A binder for this site on urea amidohydrolase from Burkholderia faces a mixed chemical problem. Methionine, tyrosine and leucine side chains offer nonpolar surface, but they share the site with histidines and with charges of both signs. Covering the greasy parts means also accommodating polar groups that are costly to pull out of water.

The target sequence is: MQLTQLGGHVAQSGIAEKQKHAQALMYGMADIDDYVSGGICYEAAAYVRYLLRGDGMITPGTLLDTTGQLWKTRFNFENGGEWDGRSSIPAGTAIGFSRDGHVFHAAISVGGSRIRAVNGGRLGSGWLRPVDLARVLEPDEGGGFLYDRANTRVLLSRL

The starting binder, a 65-residue helical miniprotein, is: MTHLELYRRFRDEYRYYPELIFEIIIFVFVSKRRRAGLPVTADGFRAYVAKNRDIHDEAARFYAQ

Every structure and outcome here comes from computer prediction, not from an assay. The binder meets the target with its second and third helices. Each design mutates the running best, initially the starting binder, and is compared with it.

## Design 1: F27→I and V28→W

On the binder's second helix, F27 lies against target E17 and K20, while V28 only grazes target A24 and M29. Mutating them to isoleucine and tryptophan is predicted to be deleterious.

W28 reaches target H21 and A24 and hydrogen bonds to the M29 backbone. However, I27 keeps only K20, and binder K32 loses its salt bridge to target D34. The large indole may add contacts at the expense of the surrounding fit.

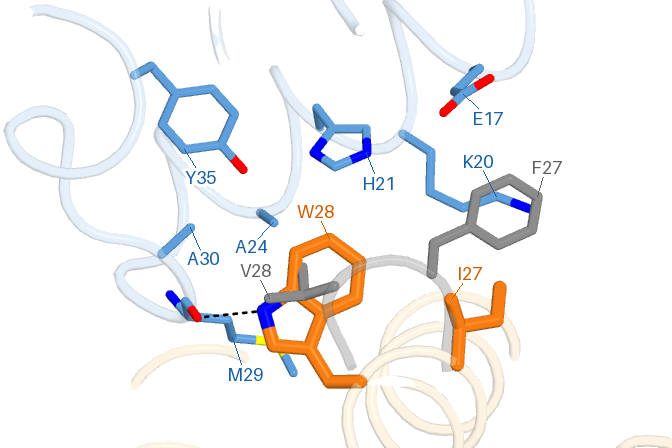
V28→W and F27→I near target E17, K20, H21, A24 and M29, with old side chains gray, new ones orange and target residues blue. Dashes in these pictures mark polar contacts in a single prediction; some don't hold up in repeat predictions, and the text doesn't count them.

## Design 2: F27→L and A59→L

Leucine replaces both F27, beside target E17 and K20, and the third helix's A59, which touches target M29. The pair is predicted to be severely damaging, and no reliable binding pose emerges. Leucine may crowd a space suited to alanine, or poorly replace the flat ring.

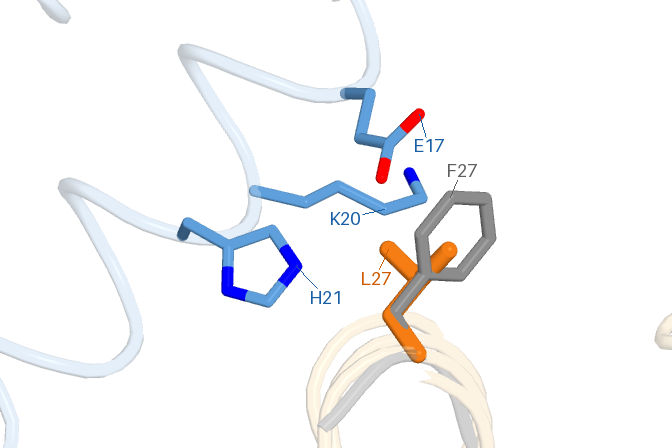
F27→L, overlaid on the earlier pose, with target E17, K20 and H21.

## Design 3: K32→L and A59→F

Binder K32, salt-bridged to target D34, becomes leucine, and A59, against target M29, becomes phenylalanine. The predicted effect is strongly deleterious, leaving the binder without a dependable placement. Leucine cannot pair with a carboxylate, and the ring may not fit at 59.

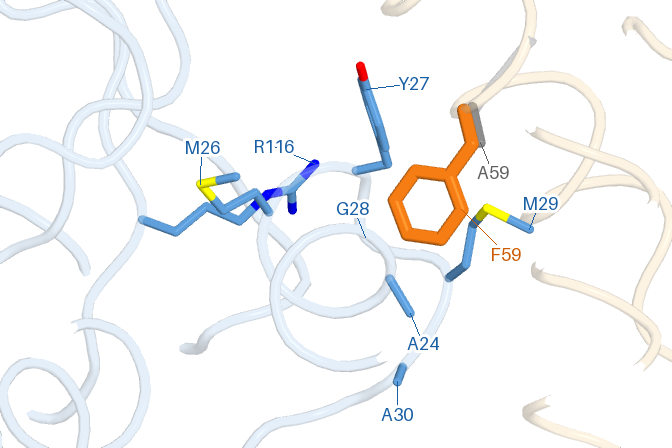
A59→F, overlaid on the earlier pose, near target Y27, G28 and M29.

## Design 4: Y48→D and A59→K

Both mutations add charge to the third helix, where Y48 brushes target M29 and A59 rests on it. Together they are predicted to be highly damaging, and the pose becomes uncertain. Burying lysine against methionine would be costly, though the aspartate may contribute too.

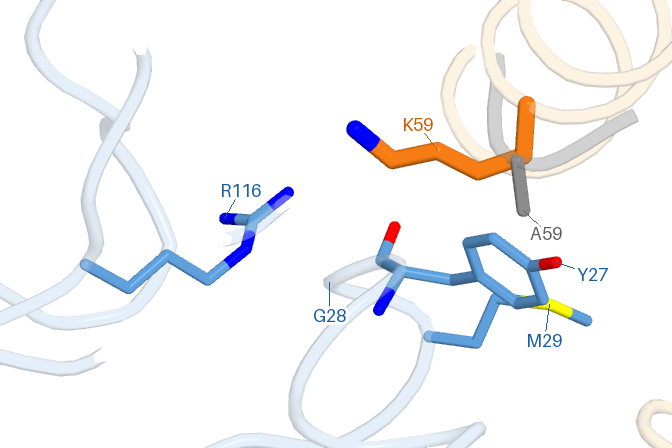
A59→K with target Y27, G28, M29 and R116.

## Design 5: S31→R and A59→G

Binder S31, hydrogen bonded to target H21, grows to arginine, while A59 gives up the methyl group that meets target M29. This combination is predicted to be very deleterious, with no trustworthy pose.

Glycine removes packing and tends to destabilize helices. Larger and smaller replacements have now fared badly, suggesting that alanine suits 59, although each came with a second mutation.

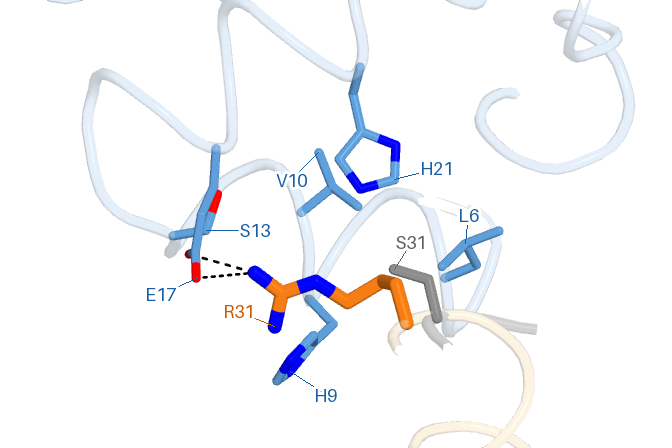
S31→R near target H9, E17 and H21.

## Design 6: F27→K and I55→V

Lysine replaces binder F27 beside target E17 and K20, and valine shortens I55, which skims target G28 and M29. The result is predicted to be badly damaging, and the binder has no convincing pose. Lysine could pair with E17 but might repel K20, and like isoleucine and leucine it lacks a broad aromatic face.

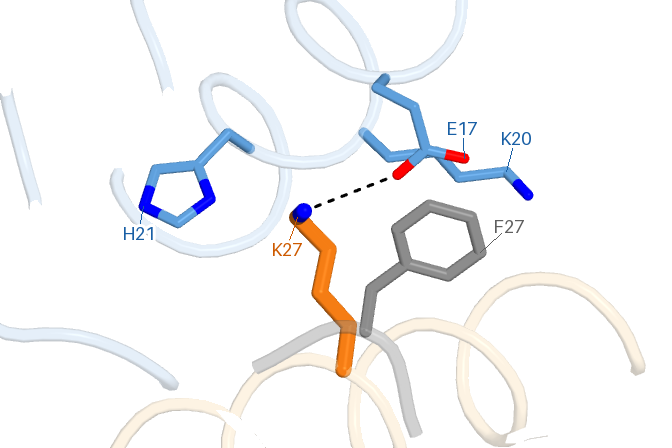
F27→K with target E17, K20 and H21.

## Design 7: Y48→V and F62→M

Binder Y48, barely in contact with target M29, becomes valine. F62, which sits against target Y27, V110 and R114, becomes methionine. These mutations are predicted to be strongly beneficial, and the design becomes the running best.

M62 keeps Y27 and V110 but leaves R114, and V48 makes no consistent target contact. Binder I55 settles onto target M29, while the K32 salt bridge disappears. Shedding two bulky rings may let the third helix seat better, but neither mutation can be credited alone.

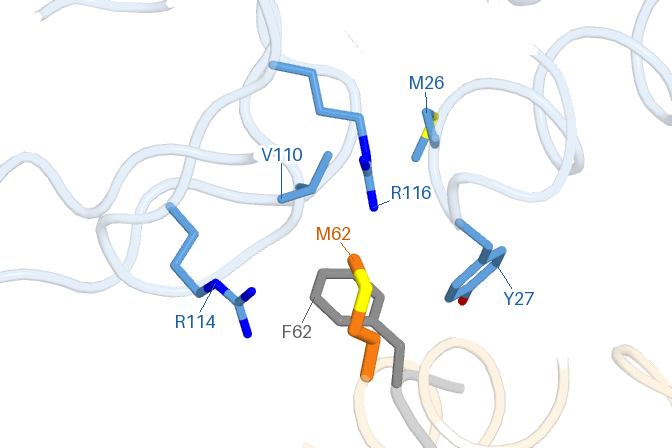
F62→M with target M26, Y27, V110, R114 and R116.

## Design 8: I55→R and H56→N

Binder I55 now lies on target M29, which neighboring H56 touches only lightly. Changing them to arginine and asparagine is predicted to be advantageous, so both join the running best.

R55 packs against target L128, while N56 stays marginal. On the second helix, S31 hydrogen bonds to target H21, and K32 touches target L6 and regains D34. Arginine's long chain can plausibly cover leucine while keeping its charge in water.

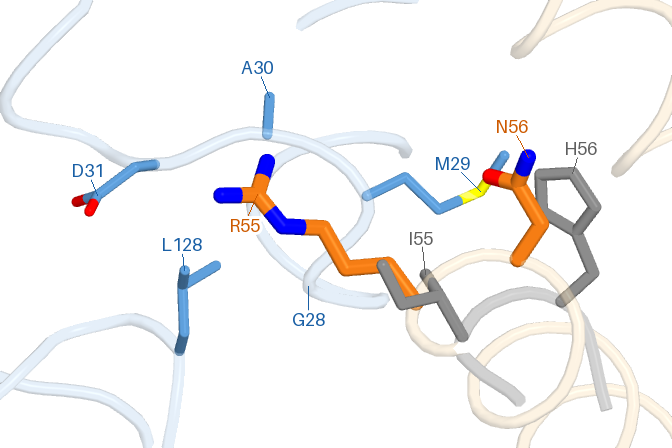
I55→R and H56→N near target G28, M29, D31 and L128.

## Design 9: N56→L and Y63→F

Leucine replaces binder N56, at the fringe of target M29, and Y63, which leans on target Y27, loses its hydroxyl. The prediction is a deleterious effect.

L56 packs against M29 and F63 retains Y27, but binder I24 loses target Q23. Extra nonpolar contact is apparently not enough, and the contacts leave the cause unclear.

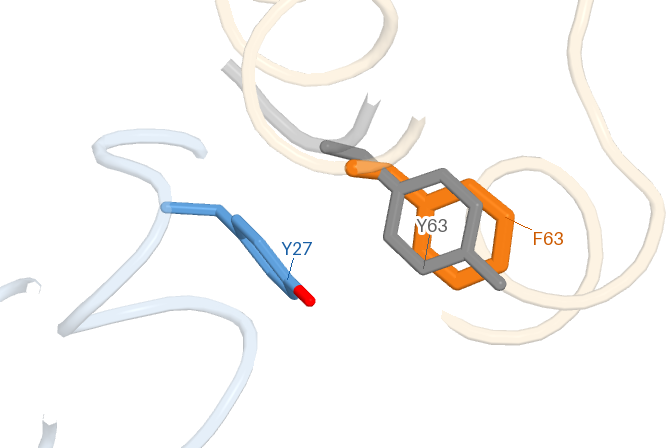
Y63→F beside target Y27.

## Design 10: I21→M and S31→N

Binder I21 spans target Y27 and M29, and S31 now hydrogen bonds to target E17 and H21. Methionine and asparagine in their places are predicted to be heavily damaging.

N31 preserves both hydrogen bonds, whereas M21 holds only M29. That hints at lost packing around Y27, though asparagine is also a poor helix former.

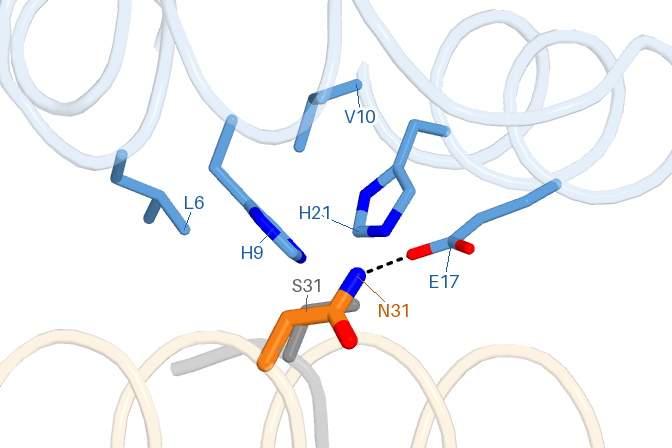
S31→N near target H9, E17 and H21.

## Design 11: R55→F and Q65→E

Binder R55, against target L128, becomes phenylalanine, and the terminal Q65, now just grazing target R114, becomes glutamate. The exchange is predicted to be deleterious.

F55 still meets L128, and E65 forms a salt bridge with R114. An exposed ion pair at a flexible chain end may be worth little, and the ring may suit this spot less than arginine.

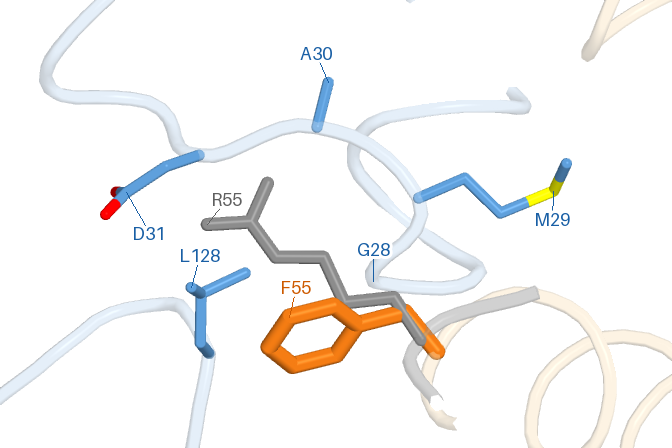
R55→F near target M29, D31 and L128.

## Design 12: R35→Y and R55→L

Two binder arginines change: R35, lying along target L6 and H9, to tyrosine, and R55, on target L128, to leucine. A large deleterious effect is predicted, with no credible pose. Either site may need arginine's combination of reach and charge.

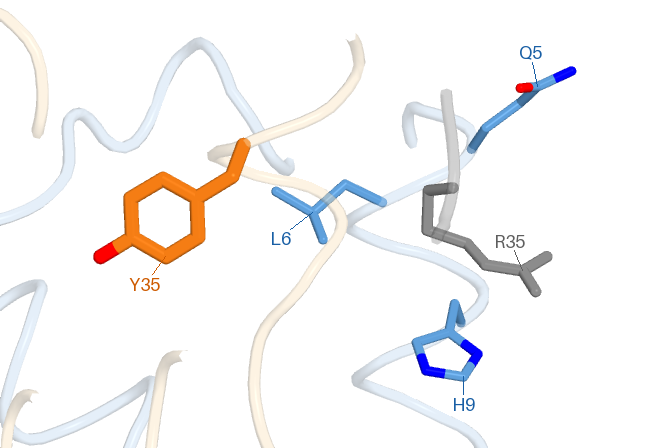
R35→Y, overlaid on the earlier pose, with target Q5, L6 and H9.

## Design 13: I25→E and R55→E

Glutamate replaces binder I25 and R55, which contact target M29 and L128 respectively. The double mutation is predicted to be severely damaging.

The binder adopts a different pose, in which E25 pairs with target R53 and R158 and E55 has no stable partner. Carboxylates probably make poor covers for the original nonpolar surface.

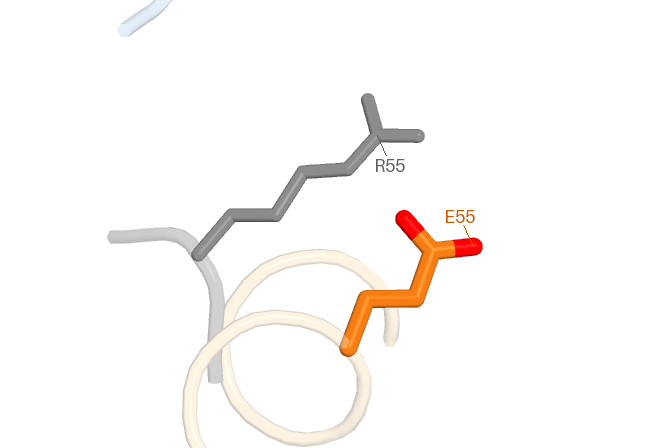
R55→E, with the old binder overlaid on the new pose and no target residue near enough to draw.

## Design 14: R35→Q and Y63→R

Binder R35, against target L6 and H9, shortens to glutamine, and Y63, against target Y27, becomes arginine. This is predicted to be strongly deleterious, and the pose cannot be trusted. Losing the contact between two aromatic rings could be responsible, as could losing R35 again.

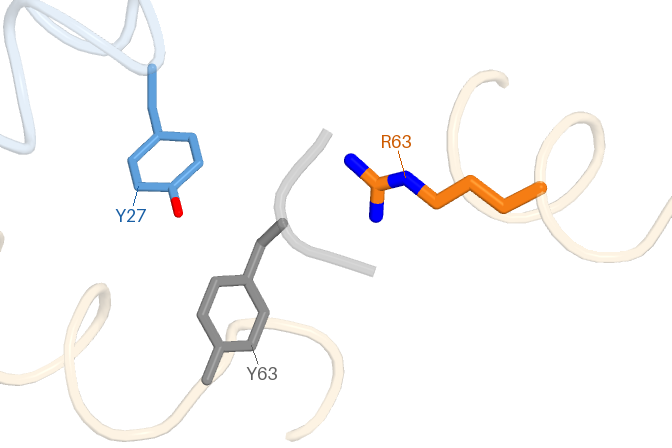
Y63→R, overlaid on the earlier pose, beside target Y27.

## Design 15: S31→E and M62→I

Glutamate takes over from binder S31, which hydrogen bonds to target E17 and H21, and isoleucine from M62, which contacts target Y27 and V110. The pair is predicted to be neutral, so the running best stands.

I62 keeps both partners, but E31 sits near the like charge of E17. Binder K32 loses target L6 and D34, and R35 loses target H9, while R55 gains packing and a backbone hydrogen bond at target M29. These shifts may roughly cancel.

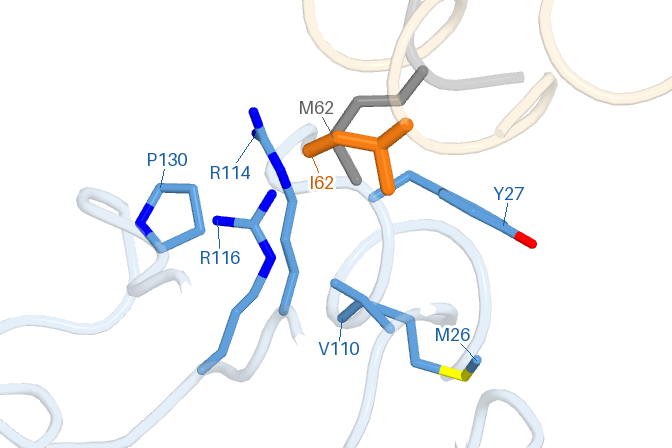
M62→I near target Y27, V110 and R114.

## Design 16: E58→L and Y63→I

Binder E58, scarcely touching target P130, becomes leucine, and Y63, on target Y27, becomes isoleucine. The mutations are predicted to be very damaging.

L58 finds no lasting contact and I63 still meets Y27. Binder I24 also reaches Y27, but S31 loses its bond to target H21. All three replacements of Y63 have accompanied setbacks, mildest with phenylalanine, suggesting that its ring matters.

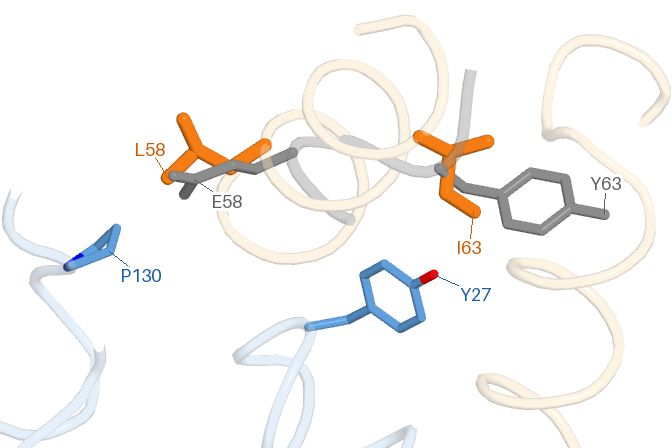
Y63→I and E58→L with target Y27 and P130.

## Design 17: L20→H and I24→V

Histidine replaces binder L20, which touches target Q23, and valine trims I24, which covers target Q23, A24 and M29. The predicted effect is deleterious.

H20 moves to target Y27, and V24 keeps only A24 and M29. Both positions thus release Q23, which may account for the decline.

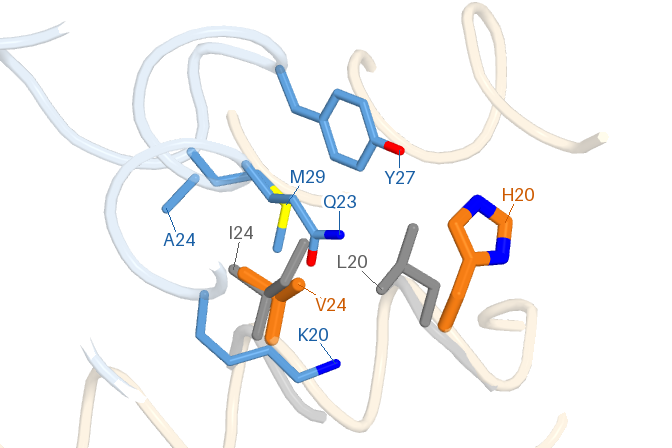
I24→V and L20→H near target Q23, A24, Y27 and M29.

## Design 18: I24→T and I25→M

Binder I24, against target Q23, A24 and M29, becomes threonine, and I25, also on M29, becomes methionine. This pair is predicted to be beneficial and enters the running best.

T24 keeps A24 and M29, as valine did, but this time binder L20 remains on Q23. M25 stays on M29, and binder E58 gains a salt bridge to target R114. Meanwhile, binder E23, S31 and K32 lose contacts with target K20, H21 and L6, respectively. Flexible methionine may fit M29 better, but its effect cannot be separated from threonine's.

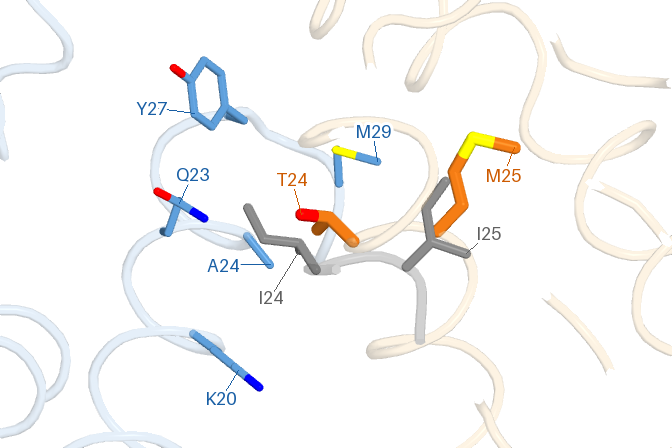
I24→T and I25→M near target Q23, A24, Y27 and M29.

## What the target wants

Design 18 is the overall best, carrying I24→T, I25→M, Y48→V, I55→R, H56→N and F62→M. It is predicted to be far better than the start, with a confidently modelled interface.

Its sequence is: MTHLELYRRFRDEYRYYPELIFETMIFVFVSKRRRAGLPVTADGFRAVVAKNRDRNDEAARMYAQ

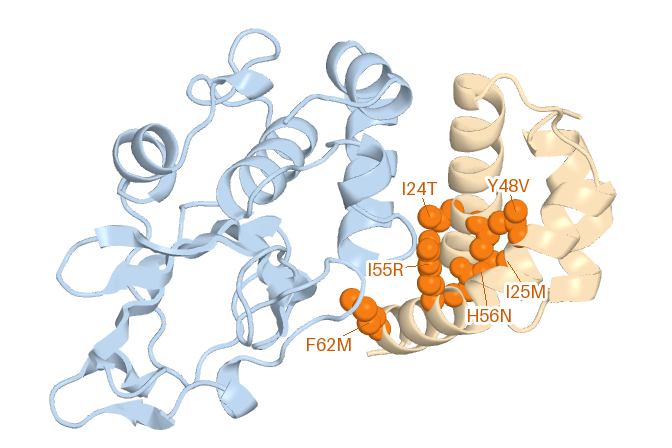
The final complex, with the target pale blue, the binder pale orange and side chains that differ from the start as orange spheres.

The predictions favor a close, largely nonpolar fit around target M29 and Y27, although paired mutations make each individual preference tentative. Binder I21, T24, M25 and A59 surround M29, with alanine apparently the size that suits 59. Target Y27 is met by A59, an aliphatic residue at 62 that also covers V110, and an aromatic ring at 63, preferably tyrosine.

Around this core, the predictions favor binder F27 across target E17, K20 and H21, L20 on target Q23, and long arginines at 35 and 55 against target L6/H9 and L128. Salt bridges from binder K32 to target D34 and from E58 to target R114 complete the interface, though some well-performing designs lack them.

The changes to avoid, on these predictions, are resizing A59, removing the rings at 27 and 63, replacing either arginine, and putting charge at 25 or 59 against M29. An added hydrogen bond or salt bridge is no guarantee of a better design if the surrounding fit suffers.